The target is isoform 2 of dephospho-CoA kinase domain-containing protein, from Laurasiatheria.

Target sequence: MFLVGLTGGIASGKSSVIQVFQQLGCAVIDVDIIARHIVQPGYPAHRRIVEAFGTEVLLENGDIDRKVLGDLIFNQPDRRHLLNSITHPEICKEMMKETFKYFLRGYRYVILDIPLLFETKKLLKYMKHTVVVYW

Starting binder sequence: SMLDLLKDFFELFVDLWDALGSISSSARSKYERIISRGEALIEKGERLLESGKLSSAEAEMTRNQINMLSFMVAFGKSFLEDYGYLERWRNQ

This is the structural model for those sequences.
Amino acid sequence: MFLVGLTGGIASGKSSVIQVFQQLGCAVIDVDIIARHIVQPGYPAHRRIVEAFGTEVLLENGDIDRKVLGDLIFNQPDRRHLLNSITHPEICKEMMKETFKYFLRGYRYVILDIPLLFETKKLLKYMKHTVVVYW
Amino acid sequence: SMLDLLKDFFELFVDLWDALGSISSSARSKYERIISRGEALIEKGERLLESGKLSSAEAEMTRNQINMLSFMVAFGKSFLEDYGYLERWRNQ
């Protein structure tokens, strides 16, 4: 089984590359979907975000207001690093769970679709194989 | 043997899974141990491949285990960096 990190900007044609891999029978793990999933109410990351940033980052229904949180950390590297330290363990746990499922199912290729805003270079520098689409 | 490597691989996966849920002061040593054990298992798998004693199917499984181990080591290294940064930030 080959693990391939795929990165690139939204406008880079990455979605078309992903569709080709899926048509070829590759498994694709969407890290942005995982990132949205693990911050839902009831998850450890949700509690830790509220503890670190206050209830001001919540919507009325208790979900994380991603725009408010994004604006809060936009120009504040220390707050951005804190948020990453809260979310990275949970994202990587889900990524590892999904990768392990494909390993057990005998997939030859597993594509990790990692958005640039997730600091993918830190994880990717330790990976053996990476594909960059336009960046 | 390949079966011994497979057992050690699953044990390391469980250890990494348990460590990923922790931000305690003891988590640092867990990640360091996981990285060291993972790298040792990669070398063991590479020696098995070089031995010439594996069937084609066993060699394919061994390569898949090495690739998954490399992925787990990459996670451990990434978290060790994040943990160190978080600790410095919290102690300011």

Every structure and every binding outcome described here was computed, not measured in a laboratory.

## Candidate 1: leucine 3 to arginine

The edit was leucine 3 to arginine, near the start of the binder's first helix. Leu3 had no steady contact with the target. The predicted outcome of leucine 3 to arginine was no real change in binding to the target, so the starting design remained the running best. Arg3 made no steady contact either, which probably explains why even a switch from oily to charged mattered so little.

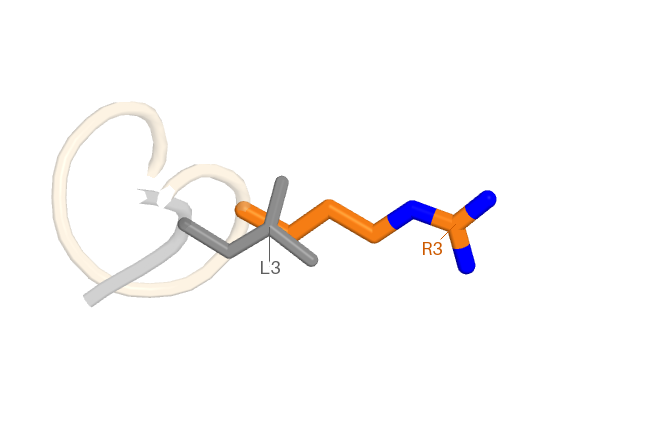
Close-up of leucine 3 to arginine, with the old side chain in gray and the new one in orange; no target residue (blue in these close-ups) is near enough to be drawn. Only one of the repeated predictions is pictured each time, with dashes for its possible hydrogen bonds; the discussion ignores those that don't recur across predictions.

## Candidate 2: serine 78 to arginine

The edit was serine 78 to arginine, in the binder's third helix. Ser78 made only light contact with the target's Lys122, Leu123 and Tyr126. My guess, from the model, is that serine 78 to arginine weakened binding, and the starting design stayed in place. The model could not place Arg78 reliably, so its contacts are unknown. A likely reason is that a large, positive side chain was poorly suited to a spot beside the target's Lys122.

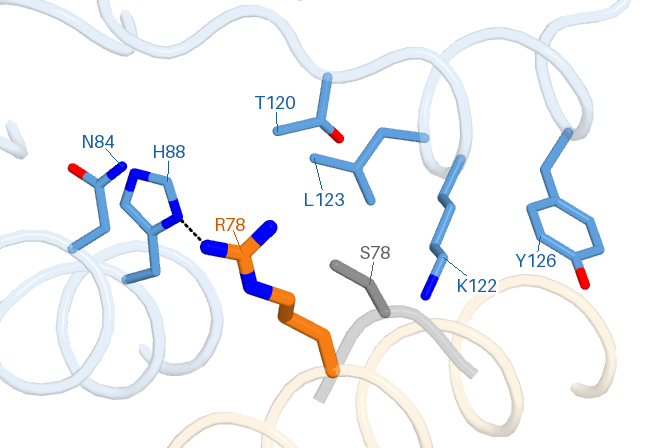
Close-up of serine 78 to arginine, with the target's Asn84, His88, Thr120, Lys122, Leu123 and Tyr126.

## Candidate 3: methionine 68 to glutamine

The edit was methionine 68 to glutamine, also in the third helix. Met68 rested against the target's Thr99 and Phe100. The binder with methionine 68 to glutamine was predicted to bind the target less avidly than the running best, and the edit was dropped. No dependable position emerged for Gln68. Its polar side chain was probably a poor substitute for an oily one beside Phe100.

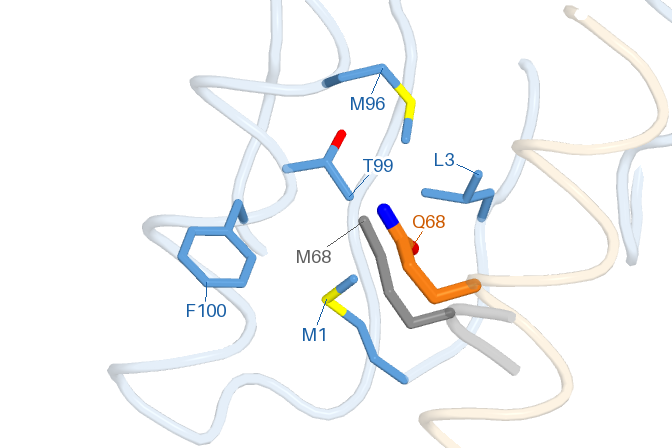
Close-up of methionine 68 to glutamine, with the target's Met1, Leu3, Met96, Thr99 and Phe100.

## Candidate 4: phenylalanine 75 to methionine, aspartate 82 to glutamate

Two edits were made in the third helix: phenylalanine 75 to methionine and aspartate 82 to glutamate. Phe75 lay against the target's Cys92, Met95, Met96 and Leu123. Asp82 formed a hydrogen bond to His88 and a salt bridge with Lys122. With both edits in place, the binder appeared in the model to outbind the running best by a clear margin, and it became the new running best.

Met75 kept Cys92 and Met96 but lost the other two contacts, while Glu82 only grazed Lys122. Elsewhere, the binder's Leu20 exchanged Met96 for Cys92, and its Met61 reached Phe103. These contacts do not explain the gain, and the two edits were not tested apart.

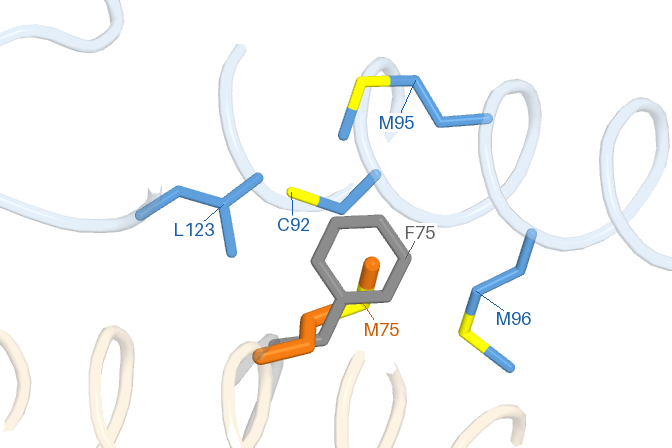
Close-up of phenylalanine 75 to methionine, with the target's Cys92, Met95, Met96 and Leu123.

## Candidate 5: phenylalanine 9 to leucine, tyrosine 85 to leucine

The edits were phenylalanine 9 to leucine, in the first helix, and tyrosine 85 to leucine, in the third. Phe9 touched the target's Phe100 and Phe103; Tyr85 lay against His81 and hydrogen-bonded to it. In this model, the pair appeared to leave the binder no better or worse at binding the target, so the running best was unchanged.

Leu9 kept both phenylalanine contacts, but Leu85 had no steady partner, and the binder's Met61 and Asn64 lost Phe103. Leucine at position 9 was still oily, which may be why the shorter side chain was tolerated there.

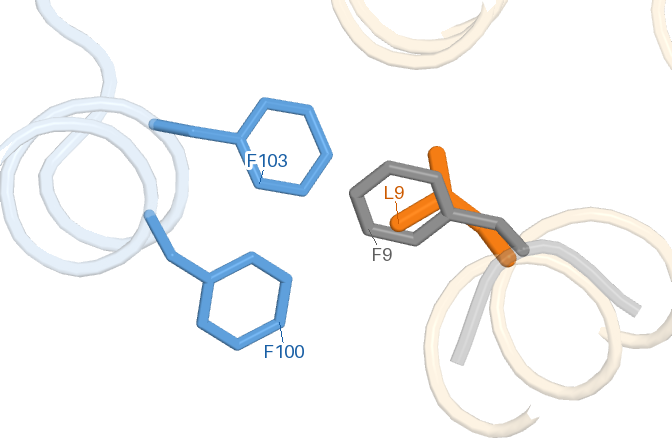
Close-up of phenylalanine 9 to leucine, with the target's Phe100 and Phe103.

## Candidate 6: phenylalanine 9 to leucine, phenylalanine 71 to aspartate, tyrosine 85 to lysine, leucine 86 to alanine

Four edits were combined: phenylalanine 9 to leucine, phenylalanine 71 to aspartate, tyrosine 85 to lysine and leucine 86 to alanine. Phe9 met the target's Phe100 and Phe103. Phe71, in the third helix, sat against Leu3, Thr99 and Leu112. Tyr85 contacted and hydrogen-bonded to His81, and Leu86 touched Ser85.

The predicted outcome of this set was a large loss of binding to the target, and the running best stood. None of the new side chains could be placed with confidence. A charged Asp71 among oily target residues may have been costly, but the set does not isolate its effect.

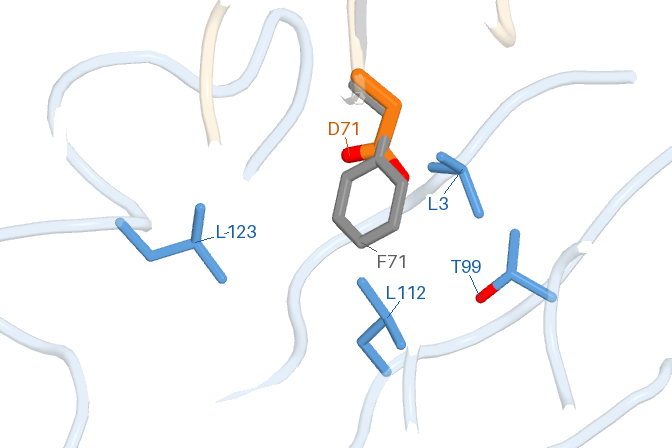
Close-up of phenylalanine 71 to aspartate, the variant laid onto the earlier design's pose, with the target's Leu3, Thr99, Leu112 and Leu123.

## Candidate 7: tryptophan 17 to methionine

The edit was tryptophan 17 to methionine, in the first helix. Trp17 lay along the target's Lys93. My guess, from the model, is that tryptophan 17 to methionine strengthened binding by a large margin, and this design became the running best.

Met17 settled against the target's Met96, and the binder's Phe71 and Met72 also gained contact with that residue. The likely reason is that a slimmer, flexible, oily side chain suited Met96 better than a bulky ring system did.

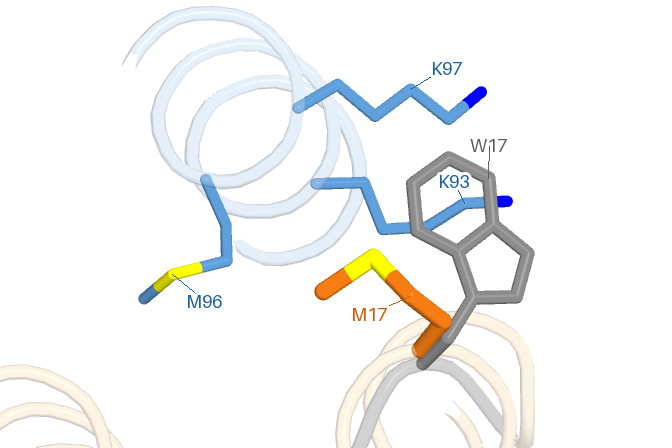
Close-up of tryptophan 17 to methionine, with the target's Lys93, Met96 and Lys97.

## Candidate 8: isoleucine 23 to valine, asparagine 67 to glutamate, methionine 72 to glutamine, lysine 77 to arginine

The edits were isoleucine 23 to valine, in a loop, and asparagine 67 to glutamate, methionine 72 to glutamine and lysine 77 to arginine, all in the third helix. Ile23 brushed the target's Arg48, Asn67 hydrogen-bonded to the backbone of Met1, Met72 rested on Met96, and Lys77 lay against Tyr126.

The binder with these four edits was predicted to bind the target far less avidly than the running best, which was kept. The model gave no trustworthy placement for any of them. Replacing oily Met72 with a polar side chain beside Met96 may have hurt, though the edits cannot be separated.

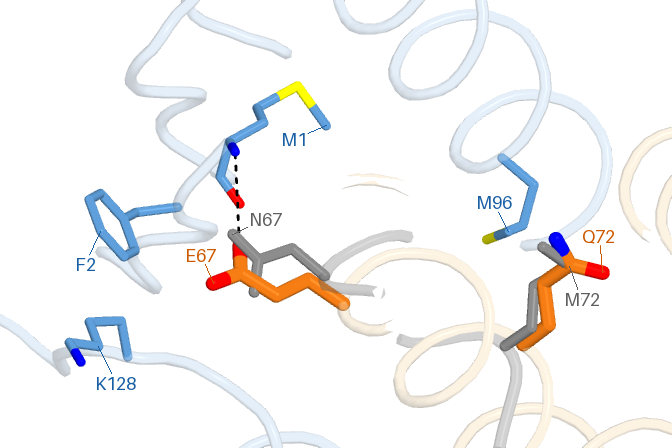
Close-up of asparagine 67 to glutamate and methionine 72 to glutamine, with the target's Met1, Phe2, Met96 and Lys128.

## Candidate 9: leucine 16 to phenylalanine

The edit was leucine 16 to phenylalanine, in the first helix. Leu16 touched the target's Met96. With leucine 16 to phenylalanine in place, the binder appeared in the model to underperform the running best, and the edit was not carried forward.

Phe16 still met Met96. The binder's Met17 even gained Lys93 and Lys97, and its Met75 gained Leu123. The contacts therefore do not explain the loss; the added bulk of the ring may have fitted poorly.

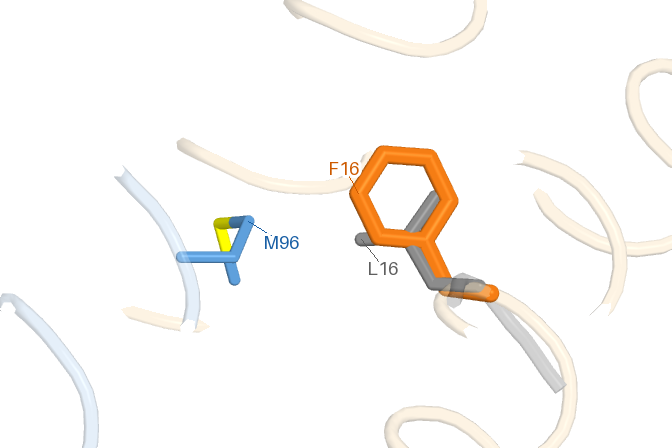
Close-up of leucine 16 to phenylalanine, with the target's Met96.

## Candidate 10: methionine 68 to arginine, phenylalanine 71 to asparagine

Two third-helix edits were paired: methionine 68 to arginine and phenylalanine 71 to asparagine. In the running best, Met68 contacted the target's Met1, Thr99, Phe100 and Phe103, and Phe71 contacted Leu3, Met96, Thr99, Leu112 and Leu123.

In this model, the pair appeared to leave the binder much worse at binding the target, and the running best held. Neither new side chain had a reliable position. The probable reason is that a charged and a polar side chain replaced two oily ones on a largely oily surface, though their shares cannot be divided.

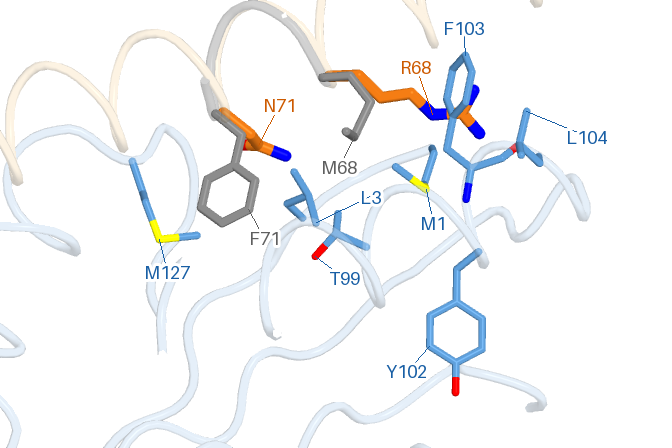
Close-up of methionine 68 to arginine and phenylalanine 71 to asparagine, the variant laid onto the earlier design's pose, with the target's Met1, Leu3, Thr99, Tyr102, Phe103, Leu104 and Met127.

## Candidate 11: asparagine 67 to lysine, phenylalanine 71 to tyrosine, glutamate 81 to aspartate, glutamate 82 to methionine

Four third-helix edits were made: asparagine 67 to lysine, phenylalanine 71 to tyrosine, glutamate 81 to aspartate and glutamate 82 to methionine. Asn67 hydrogen-bonded to the backbone of the target's Met1. Phe71 filled the same oily site as before. Glu81 formed a salt bridge with Lys125 and a hydrogen bond to Tyr126, and Glu82 skimmed His88 and Lys122.

The predicted outcome of this set was a large loss of binding to the target, leaving the running best unchanged. The new side chains could not be placed confidently. Tyr71 would have brought a polar hydroxyl to an oily site, one possible cause among four.

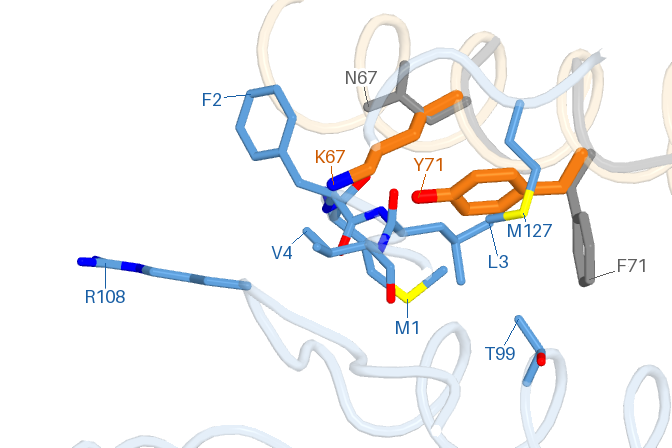
Close-up of phenylalanine 71 to tyrosine and asparagine 67 to lysine, the variant laid onto the earlier design's pose, with the target's Met1, Phe2, Leu3, Val4, Thr99, Arg108 and Met127.

## Candidate 12: glycine 21 to aspartate, asparagine 64 to aspartate, glutamine 65 to isoleucine, asparagine 67 to glutamate

The edits were glycine 21 to aspartate, in the first helix, and asparagine 64 to aspartate, glutamine 65 to isoleucine and asparagine 67 to glutamate, in the third. Gly21 grazed the target's Lys93. Asn64 touched Met1 and Phe103 and hydrogen-bonded to the backbone of Met1, as Asn67 also did. Gln65 lay on Phe103.

My guess, from the model, is that this set strengthened binding by a clear margin, and it became the running best. Asp21 formed a salt bridge with Lys93. Asp64 kept its earlier contacts and added a salt bridge with Arg108. Ile65 kept Phe103, while Glu67 lay against Met1, Phe2 and Leu3 and hydrogen-bonded to the backbone of Leu3. New negative charges facing positive target residues probably helped, though no single edit can be credited.

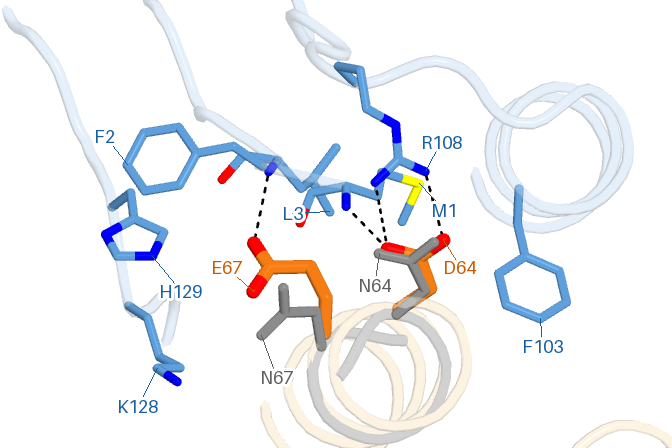
Close-up of asparagine 67 to glutamate and asparagine 64 to aspartate, with the target's Met1, Phe2, Leu3, Phe103, Arg108, Lys128 and His129.

## Candidate 13: lysine 77 to isoleucine, leucine 86 to phenylalanine

The edits were lysine 77 to isoleucine and leucine 86 to phenylalanine, both in the third helix. Lys77 lay against the target's Tyr126 and Leu86 against Ser85. The binder with this pair was predicted to bind the target far less avidly than the running best, which was retained.

Ile77 kept Tyr126, and Phe86 reached Leu82 as well as Ser85. However, the binder's Glu81 lost its salt bridge with Lys125. That lost charge pairing may have contributed, but it hardly accounts for so large a drop.

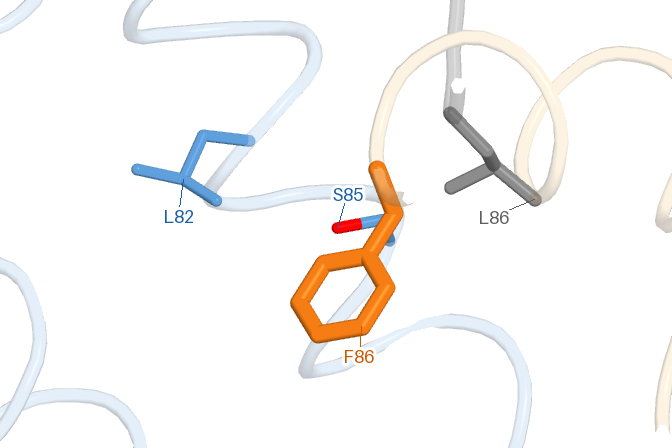
Close-up of leucine 86 to phenylalanine, with the target's Leu82 and Ser85.

## Candidate 14: glutamate 82 to glutamine

The edit was glutamate 82 to glutamine, in the third helix. Glu82 lay against the target's Lys122. With glutamate 82 to glutamine in place, the binder appeared in the model to match the running best, which was left as it was. Gln82 hydrogen-bonded to His88 instead. That new bond may have offset the loss of a negative charge near Lys122.

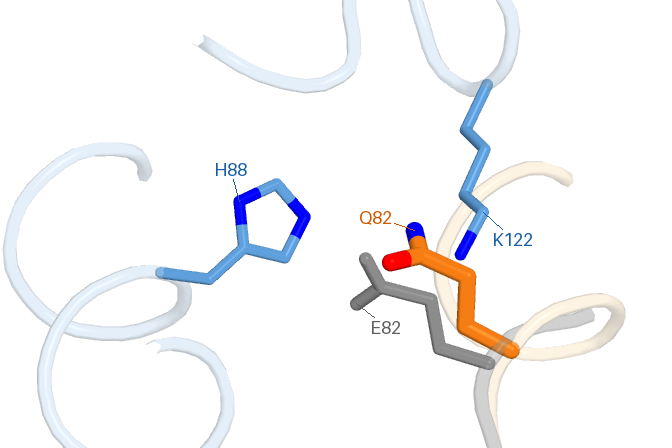
Close-up of glutamate 82 to glutamine, with the target's His88 and Lys122.

## Candidate 15: phenylalanine 10 to tyrosine, methionine 61 to glutamate, lysine 77 to glutamate, glutamine 92 to leucine

The edits were phenylalanine 10 to tyrosine in the first helix, methionine 61 to glutamate and lysine 77 to glutamate in the third, and glutamine 92 to leucine in the loop at the chain's end. Phe10 met the target's Phe100, Met61 met Phe103, and Lys77 met Tyr126; Gln92 had no steady contact.

In this model, the set appeared to leave the binder worse at binding the target, and it was set aside. Tyr10 kept Phe100, Glu61 barely reached Phe103, and neither Glu77 nor Leu92 had a steady partner. Replacing oily Met61 with a charged side chain beside Phe103 may have been part of the cause.

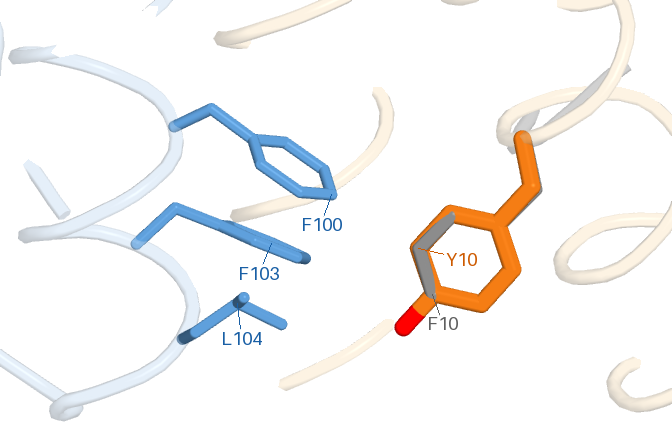
Close-up of phenylalanine 10 to tyrosine, with the target's Phe100, Phe103 and Leu104.

## Candidate 16: leucine 16 to tyrosine

The edit was leucine 16 to tyrosine, in the first helix, where Leu16 touched the target's Met96. The predicted outcome of leucine 16 to tyrosine was a loss of binding to the target, so Leu16 stayed. Tyr16 kept Met96, but the binder's Phe71 lost Met127 and its Phe79 lost Cys92. As with phenylalanine here, a larger aromatic side chain seems to have been a poor fit.

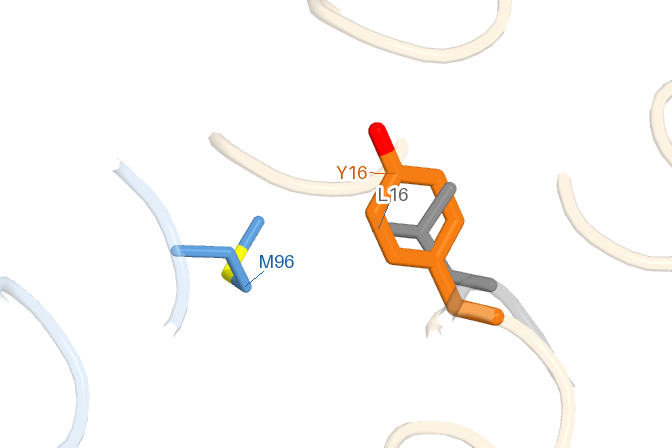
Close-up of leucine 16 to tyrosine, with the target's Met96.

## Candidate 17: serine 70 to proline

The edit was serine 70 to proline, within the third helix. Ser70 lay against the target's Lys128. My guess, from the model, is that serine 70 to proline weakened binding greatly, and the running best was kept.

Pro70 only skimmed Tyr126. Farther away, the binder's Leu16 lost Met96, Ile65 lost Phe103 and Glu67 lost Met1. Proline tends to disrupt helices, which probably disturbed the helix that carries much of the interface.

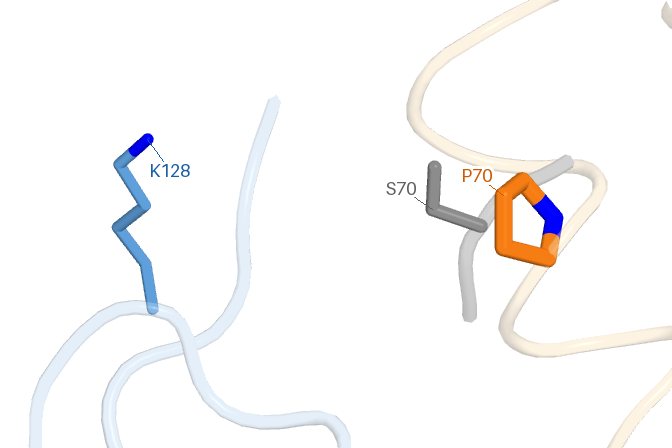
Close-up of serine 70 to proline, with the target's Lys128.

## Candidate 18: leucine 86 to glutamine

The edit was leucine 86 to glutamine, toward the end of the third helix. Leu86 touched the target's Ser85. The binder with leucine 86 to glutamine was predicted to bind the target as avidly as the running best, which did not change. Gln86 had no steady contact, so the touch on Ser85 was probably worth little.

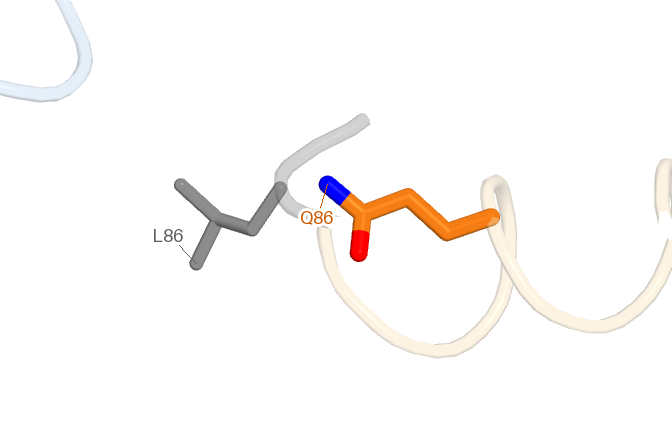
Close-up of leucine 86 to glutamine, the old binder laid onto the new pose; no target residue is near enough to be drawn.

## Candidate 19: aspartate 64 to serine, methionine 75 to phenylalanine, lysine 77 to isoleucine, glutamate 81 to tyrosine

The four edits, all in the third helix, were aspartate 64 to serine, methionine 75 to phenylalanine, lysine 77 to isoleucine and glutamate 81 to tyrosine. Asp64 held the target's Met1, Phe103 and Arg108; Met75 held Cys92 and Met96; Lys77 lay on Tyr126. Glu81 formed a salt bridge with Lys125, hydrogen-bonded to Tyr126 and touched Lys122.

With this set in place, the binder appeared in the model to underperform the running best by a large margin. Ser64 kept Met1 and Phe103 but not the salt bridge with Arg108. Phe75 added Met95, Ile77 kept Tyr126, and Tyr81 had no steady contact. Losing two salt bridges is a plausible cause, though the edits were not separated.

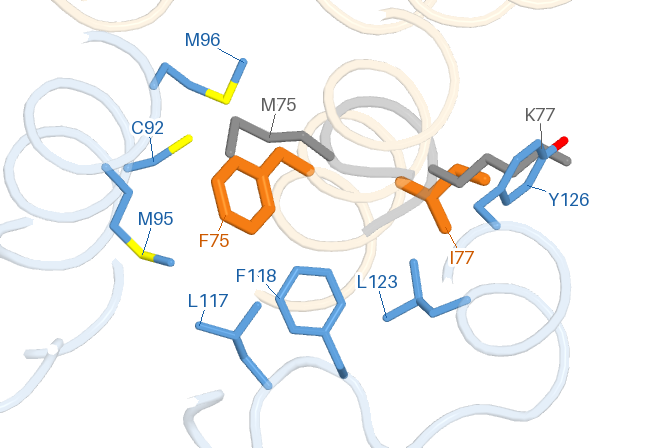
Close-up of methionine 75 to phenylalanine and lysine 77 to isoleucine, with the target's Cys92, Met95, Met96, Leu117, Phe118, Leu123 and Tyr126.

## The overall best

The overall best was candidate 12, which also carried the edits from candidates 4 and 7. It was predicted to bind far better than the starting design.

Final binder sequence: SMLDLLKDFFELFVDLMDALDSISSSARSKYERIISRGEALIEKGERLLESGKLSSAEAEMTRDIIEMLSFMVAMGKSFLEEYGYLERWRNQ

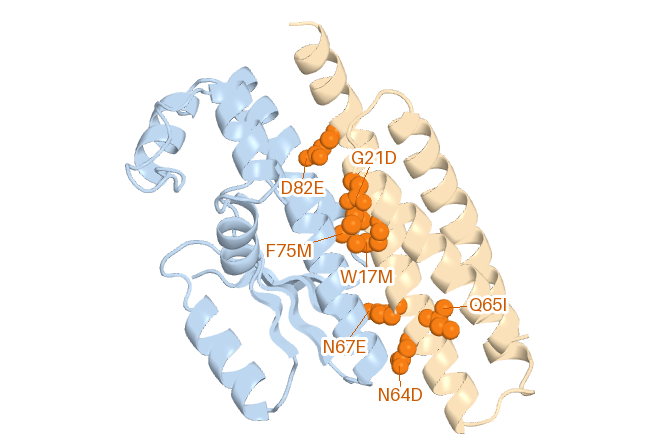
The whole final complex, with the target in pale blue, the binder in pale orange, and the side chains that differ from the start shown as orange spheres.

## What this target wants from a binder

The predictions favor an oily core carried by the binder's first and third helices. Phe71 sits at its center, touching the target's Leu3, Met96, Thr99, Leu112, Leu123 and Met127. Aspartate, asparagine and tyrosine there all appeared in sets with large predicted losses, though never alone. Met68 should stay oily beside Phe100 and Phe103: glutamine alone was predicted to weaken binding.

Around Met96, shape seems to matter as well as oiliness. Methionine was strongly favored over tryptophan at position 17, and leucine over phenylalanine or tyrosine at 16. Methionine at 75 is a reasonable choice, but it was only tested alongside other edits.

At the rim, negative side chains suit a positive target surface: Asp21 faces Lys93, Asp64 faces Arg108, and Glu81 faces Lys125. This support is also shared among combined edits. Glu67 appeared in both a losing and a winning set, so its value may depend on its neighbors.

The predictions advise against arginine at 78, beside Lys122, and against proline at 70, inside the third helix. Lys77 is best kept for now, since every set that replaced it lost, although none tested it alone. There is more freedom at position 3, at 82, where glutamate and glutamine were matched, and at 86, where glutamine was tolerated. Those are places to adjust other properties, while the oily core and its charged rim are best left intact.